The target is a DUF11 domain-containing protein from Clostridioides difficile.

Target sequence: VSQTAIGTIINTATVSSTTPDPNPDNNTSTSEIDISSSADISVVKRSNQIVVVPGDVLDYTIEVRNAGPSTAQNVTLTDNIPASILSPEYSIDNGVTFQPWNGSLSIGTLDAGEIRNIIIRGIVSQTAIGTIINTATVSSTTPDPNPDNNTSTSEIDISSSADISVIKLA

Starting nanobody, numbered sequentially along the chain: QVQLQESGGGLVQAGGSLRLSCAASGSTSSITRMGWYRQAPGKQRELVAVISEEYFHLADSVKGRFTISRDNAKNTVYLQMDSLRPEDTAVYYCNARESNYIYRTYWGQGTQVTVSS

Backbone model:
Amino acid sequence: VSQTAIGTIINTATVSSTTPDPNPDNNTSTSEIDISSSADISVVKRSNQIVVVPGDVLDYTIEVRNAGPSTAQNVTLTDNIPASILSPEYSIDNGVTFQPWNGSLSIGTLDAGEIRNIIIRGIVSQTAIGTIINTATVSSTTPDPNPDNNTSTSEIDISSSADISVIKLA
Amino acid sequence: QVQLQESGGGLVQAGGSLRLSCAASGSTSSITRMGWYRQAPGKQRELVAVISEEYFHLADSVKGRFTISRDNAKNTVYLQMDSLRPEDTAVYYCNARESNYIYRTYWGQGTQVTVSS
């Protein structure tokens, strides 16, 4: 694989100013496409709730990260929220404001090493039974050789009570 | 890669007891939660009990009759089932989940528990 996975080559600003030659300088001839770009986009979906009862608010925290080495372009988070979770909504400001969730969120550009946190929440349906299985998927137009980490699934059990007993740590 | 091995199922008369065991083997260092689920004929699978290092939960239908415990050193979870009733008849499945950072879920093949009247 090409080592020039630094997808920054399109940045001509850093080059033009150093050529003592008659640089057409602000020469904007940066048509070169970095076809060797490679990013490692991952998603982790988690919840601190291991059981819920119907009527509970269920919160997911979703972390999207790019391990690089290249910047990831057109990053999109997709999550087909199960019907058992009603009125899903999301936050990109750590829970300060929420908007309706419509199935996907355009994250945009994610530089190497960058992380985005998304919260998705909803109300557990009164008719929900069994296990709530919810999978988040992240995609990008930048090639990613590690597709196994592009999905994350949460399984949260529905019970008649959410009573949790604490095990005292020694 | 984690594998789960259940044992301890069988046939028992109402009022009797059984103890189920589930041992996790393989790359178990990231397992943070184990539990038991059951599925009776014609019904959906339901949670029976779940345990982590800090918490456990028992479904209301089994509170007072079942106890969940784990051997932290062996990554083994136990379900002690006392005062069994015919409605406890089901295939019992062990489940294990990895840390909150990367969720992977593992299931055993299940063990039959049959409670006769």

All structures and binding outcomes described here were computed rather than measured.

## Step 1: F56L

Computed ranking placed F56L below the starting design. The replacement exchanged an aromatic ring in the binder's CDR2 for a smaller, branched side chain. Neither molecule could be positioned reliably on the target, so there were no dependable contacts to explain the difference. The starting sequence remained the working design.

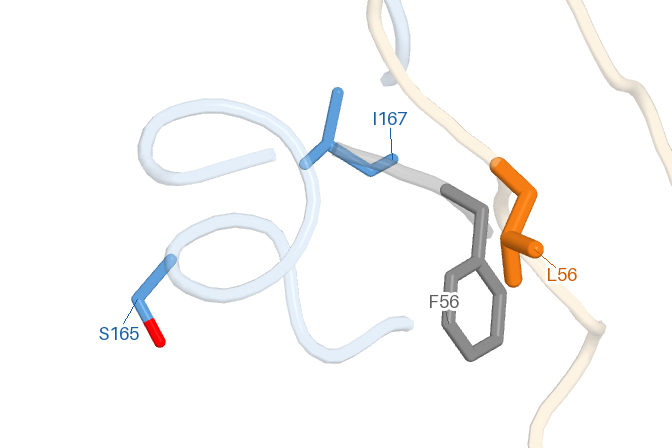
F56L near target S165 and I167, with the old side chain in gray, the new one in orange and target residues in blue. Only one of the repeated predictions is pictured each time, with dashes for its possible hydrogen bonds; the text counts only contacts that most of the models share.

## Step 2: R33K+E53D+Y55Q

Predicted affinity after R33K+E53D+Y55Q turned out higher, and a credible binding arrangement emerged. In CDR1, K33 formed salt bridges with target E155 and D157, rested against target I50 and hydrogen-bonded to its backbone. In CDR2, Q55 hydrogen-bonded to the backbone of target N48 and I50 and lay against I50 and I164, while D53 only grazed target I167 and L169.

Lysine and glutamine both carry a polar tip on a flexible hydrocarbon stem, which plausibly suited a site where exposed backbone adjoined hydrophobic side chains. No single replacement could be credited, and all three entered the working design.

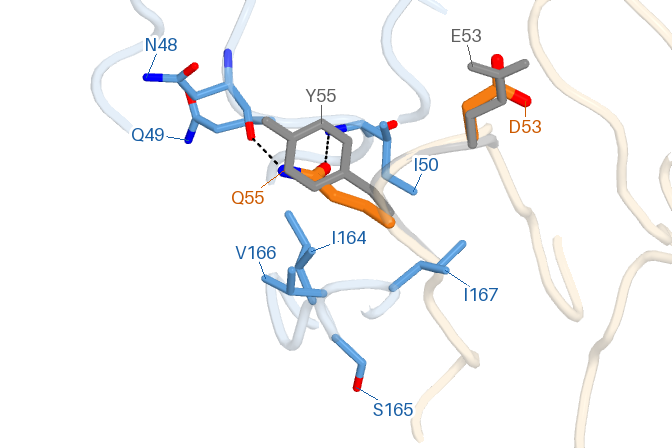
Y55Q and E53D near target N48, I50, I164 and I167, with the earlier binder superimposed on the variant's pose.

## Step 3: F56L

The predicted affinity class for F56L, now tried in the new background, was essentially unaltered. Like phenylalanine, leucine lay against target S165 and I167 and made a backbone-to-backbone hydrogen bond with S165. That bond needs no particular side chain, and here leucine apparently supplied enough hydrophobic surface. The working design kept F56.

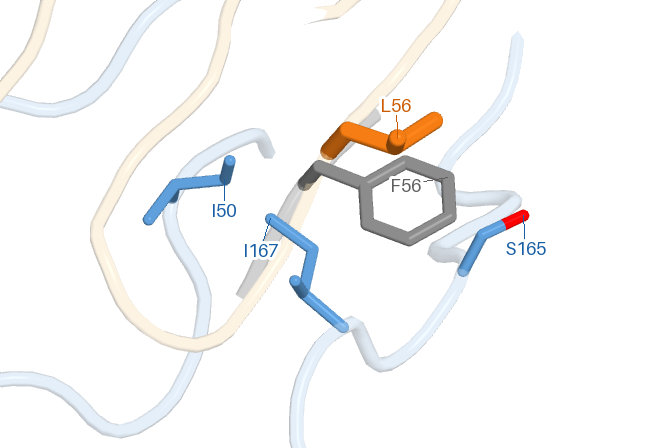
F56L beside target I50, S165 and I167.

## Step 4: H57Y

Put simply, H57Y was predicted to make the binder hold the target less tightly. In CDR2, H57 had nestled against target V51, S159 and S161, hydrogen-bonding to S159 and to the backbone of S161 and D163. Tyrosine preserved all of this except the D163 bond, and binder L47 gained contact with target D157.

Histidine's compact ring, with its two nitrogens, probably matched these polar partners better than the longer tyrosine. H57 stayed.

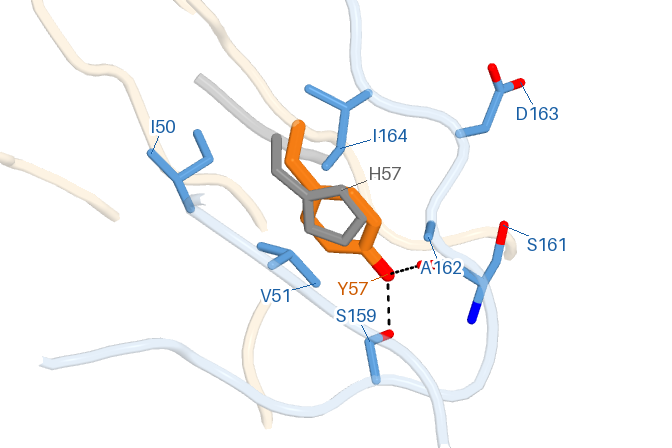
H57Y among target V51, S159, S161 and D163.

## Step 5: K33Y+I51R+H57Y

The calculations placed K33Y+I51R+H57Y far below the working design, and the variant had no trustworthy docked position. Tyrosine at 33 removed the charge that had paired with target E155 and D157. Arginine at 51 put a charge where CDR2 had made hydrophobic contact with target I167.

H57Y alone had left the complex intact, suggesting that one or both of the other replacements contributed to the larger loss. None was kept.

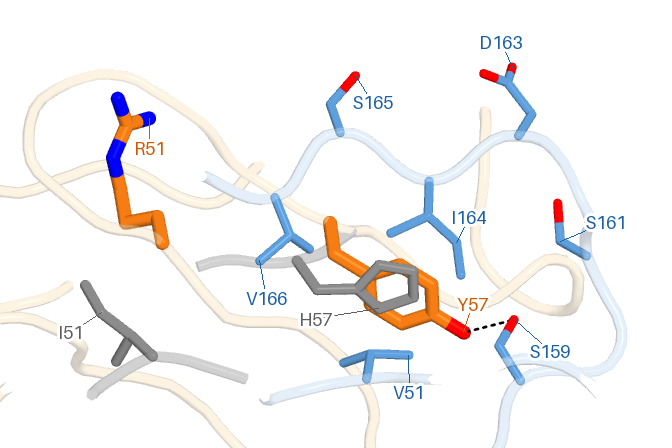
H57Y and I51R with target V51, S159, S161 and D163 through V166.

## Step 6: V50I

Modelled affinity following V50I came out lower. Binder V50, in CDR2, had touched target I50, and isoleucine kept that contact while also reaching target D157. However, binder K33 and Q55 both lost their hydrogen bonds to the target I50 backbone.

The extra carbon may have nudged the surfaces out of register, so that an added contact came at the expense of well-aligned bonds nearby. Valine was retained.

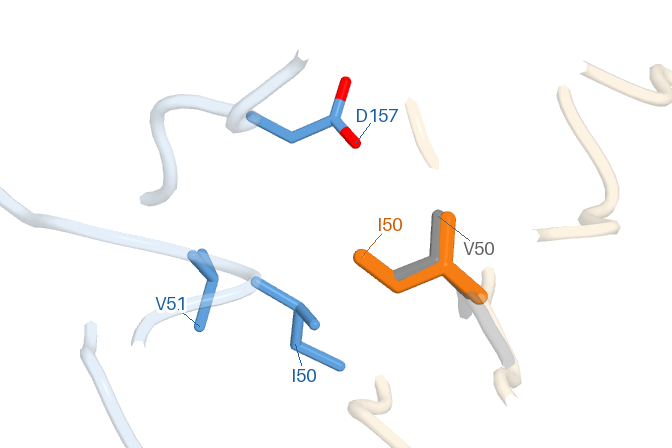
The binder's V50I replacement facing target I50, V51 and D157.

## Step 7: K33N+R97Y+Y101S

For K33N+R97Y+Y101S, the predicted affinity class was severely compromised, and no reliable complex was obtained. Binder K33 and the CDR3 residue R97 had each formed salt bridges with target E155 and D157, which neutral asparagine and tyrosine cannot do. Serine also removed the CDR3 ring at 101 that had leaned on target N149.

Stripping both positive charges from the acidic patch was a likely cause, although the replacements were not separated. The working design was unchanged.

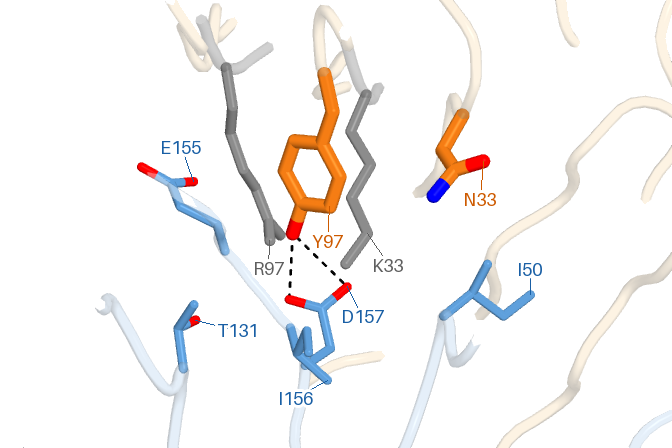
K33N and R97Y near target I50, E155 and D157.

## Step 8: N100L

In short, N100L was expected to leave the binder sticking about as well as before. This CDR3 position kept its backbone hydrogen bond to target S152, and with leucine it added a backbone-to-backbone bond with target T153 and a contact with target V44.

The additions brought no clear benefit. Since the hydrogen bonds used the binder's main chain, the asparagine side chain seemed dispensable, but it stayed in the working design.

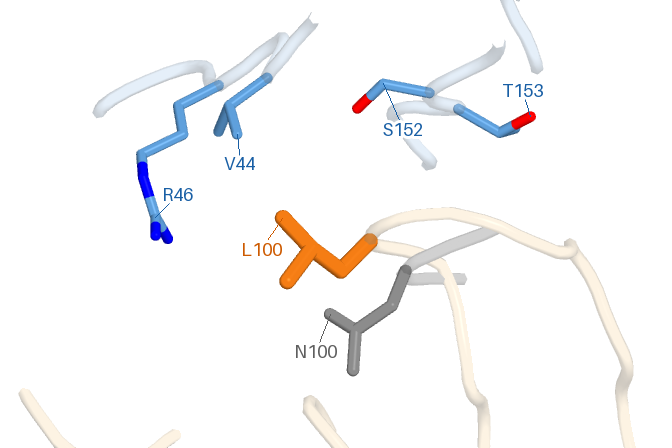
N100L near target V44, R46, S152 and T153.

## Step 9: E98I

Computed ranking put E98I above the working design. Neither glutamate nor isoleucine at this CDR3 position touched the target consistently, so direct contacts did not explain the gain.

Removing a negative charge next to binder R97 may have eased the approach to the acidic patch, or the branched isoleucine may have steadied the loop. E98I was carried forward.

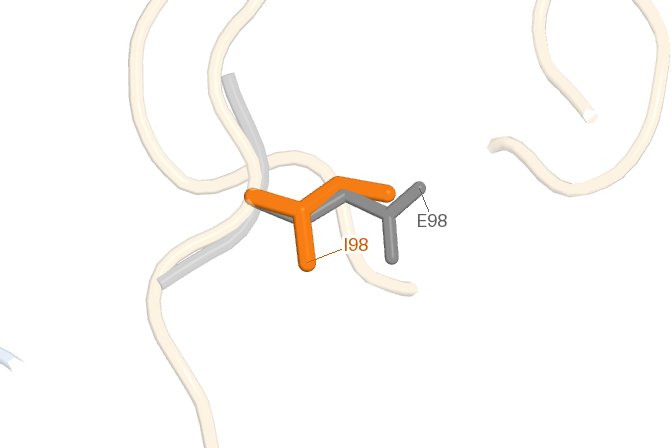
E98I, with the earlier binder superimposed on the variant's pose and no target residue close enough to draw.

## Step 10: D53S+Q55H+F56Y

Predicted affinity with D53S+Q55H+F56Y turned out lower. S53 only brushed target I167. H55 touched target I164 and V166 but lacked glutamine's hydrogen bonds to the backbone of target N48 and I50. Y56 kept its interactions with target S165 but lost contact with I167.

Elsewhere, binder K33 lost its packing against target I50 and H57 its packing against S161, while binder D60 came near the like-charged target D163. A new backbone hydrogen bond from binder Y101 to target T151 evidently did not compensate. The lost Q55 bonds were a plausible cause among several, and the set was dropped.

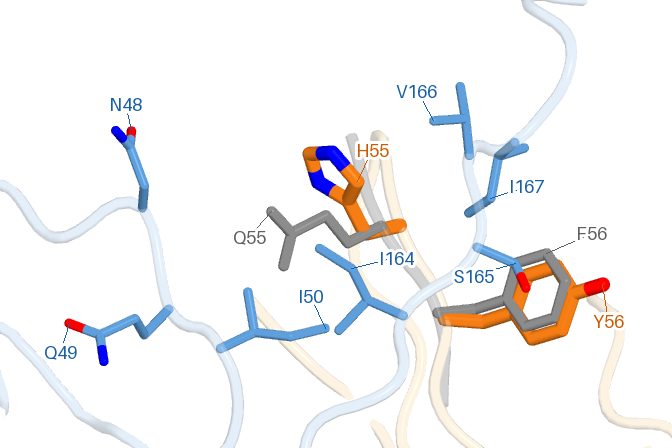
Q55H and F56Y with target N48 through I50 and I164 through I167.

## Step 11: N100R

The computed affinity class for N100R was compromised. Arginine kept the backbone-to-backbone hydrogen bond that N100 now made with target T153 and added no contact of its own. Binder Y101 gained a backbone bond to target T151, while F56 lost its hold on target I167.

These contacts did not clearly explain why arginine fared worse when leucine had been tolerated. Extra positive charge was evidently not useful everywhere, and N100 remained.

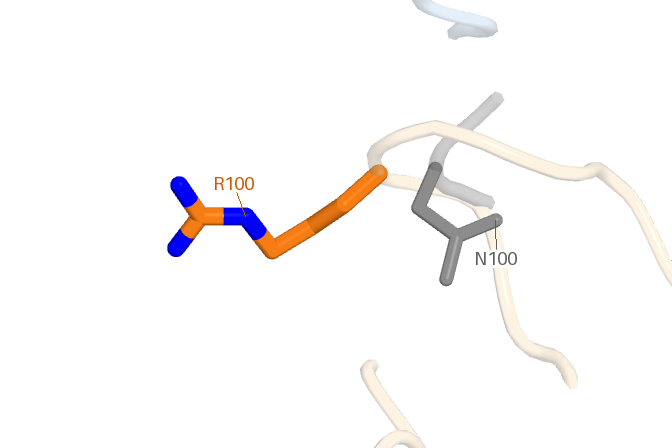
N100R, with no target residue near enough to be shown.

## Step 12: D53S+Y101F+R104N

Put plainly, D53S+Y101F+R104N loosened the binder's predicted grip. S53 again just skimmed target I167. In CDR3, Y101 had rested against target D148 and T151, whereas F101 made only a backbone hydrogen bond to T153. N104 touched target T153 and bonded to its backbone, where arginine had made no lasting contact.

Binder Y37 and H57 gained contacts with target D157 and I164, respectively. However, binder K33 lost its salt bridge and packing with target E155, N100 lost its T153 bond, and D60 again approached target D163. The new contacts seemed a poor trade for the established ones, and none of the replacements was adopted.

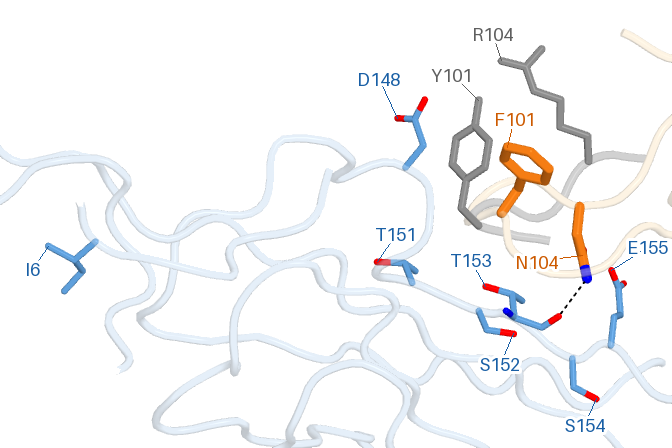
Y101F and R104N near target D148 and T151 through E155.

## Step 13: I51P+E54D+Y103E

The prediction placed I51P+E54D+Y103E far below the working design, with no dependable binding position. Binder I51 had touched target I167, and E54 had paired with that residue backbone to backbone. Proline restricts the main chain and lacks an amide hydrogen, so it may have distorted this stretch of CDR2, while E54D shortened a side chain but kept its charge.

In CDR3, Y103 had covered target I133 and E155. Glutamate would remove that ring and bring like charges together. The individual effects could not be distinguished, and all three replacements were discarded.

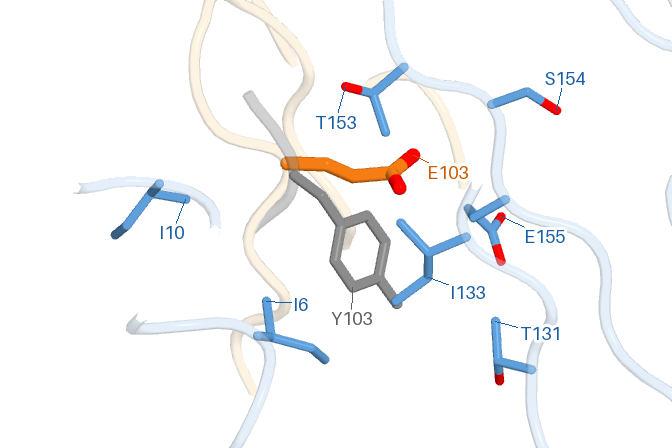
Y103E near target I133, T153 and E155, with the variant superimposed on the earlier design's pose.

## Step 14: S52N

Modelled affinity after S52N came out higher. In CDR2, serine had made only glancing contact with target I50 and I167, whereas asparagine settled against target I50.

No new hydrogen bond appeared, so the somewhat larger side chain probably helped by filling space beside this heavily used target residue. S52N joined the working design.

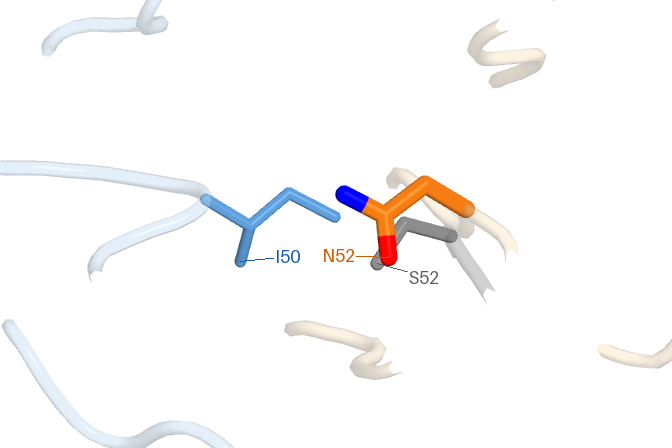
S52N beside target I50.

## Step 15: H57Y+L58I+I102T

For H57Y+L58I+I102T, the expected affinity class was compromised. As in step 4, Y57 lost the hydrogen bond to the target D163 backbone while bonding to S159 and the S161 backbone, and binder L47 reached target D157. At CDR2 position 58, isoleucine gave up leucine's faint contact with target D163. In CDR3, T102 grazed target T153 much as isoleucine had.

H57Y had been unfavorable alone, making it the leading suspect, though the others may have contributed. The working design stood.

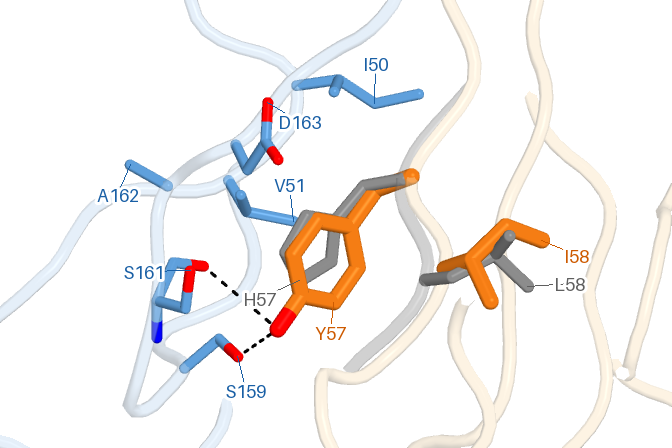
H57Y and L58I near target V51, S159, S161 and D163.

## The final design

The best design combined R33K+S52N+E53D+Y55Q+E98I. It was predicted to bind far better than the start, with moderate confidence in the modelled interface.

Final sequence: QVQLQESGGGLVQAGGSLRLSCAASGSTSSITKMGWYRQAPGKQRELVAVINDEQFHLADSVKGRFTISRDNAKNTVYLQMDSLRPEDTAVYYCNARISNYIYRTYWGQGTQVTVSS

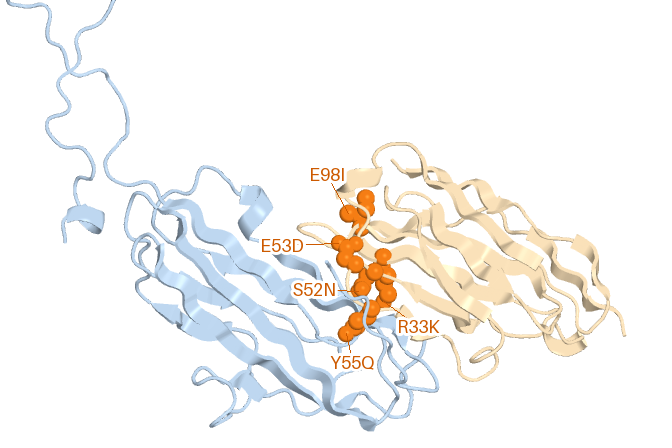
The whole final complex, with the target in pale blue, the binder in pale orange and side chains that differ from the start as orange spheres.

The predictions favored positive side chains at binder positions 33 and 97, facing target E155 and D157. Around target I50, they favored a close fit from binder V50 and N52, with K33 and Q55 bonding to the target backbone. Along target S165 to I167, CDR2 paired through the backbone of E54 and F56 and supplied hydrophobic side chains at 51 and 56, where leucine could stand in for F56. Histidine was preferred at 57, linking target S159 and D163.

In CDR3, the favored design had isoleucine rather than glutamate at 98, bonds from S99 and N100 to the target T153 backbone, Y101 against target D148 and T151, and Y103 against I133, T153 and E155. Framework residues Y37, D60 and K63 added polar links to target D157, S161 and D163, respectively.

The predictions argued against isoleucine at binder position 50, tyrosine at 57 and arginine at 100. Less directly, combined replacements warned against removing the charges at 33 and 97, losing the Q55 hydrogen bonds, placing proline or arginine at 51, or putting an acid at 103.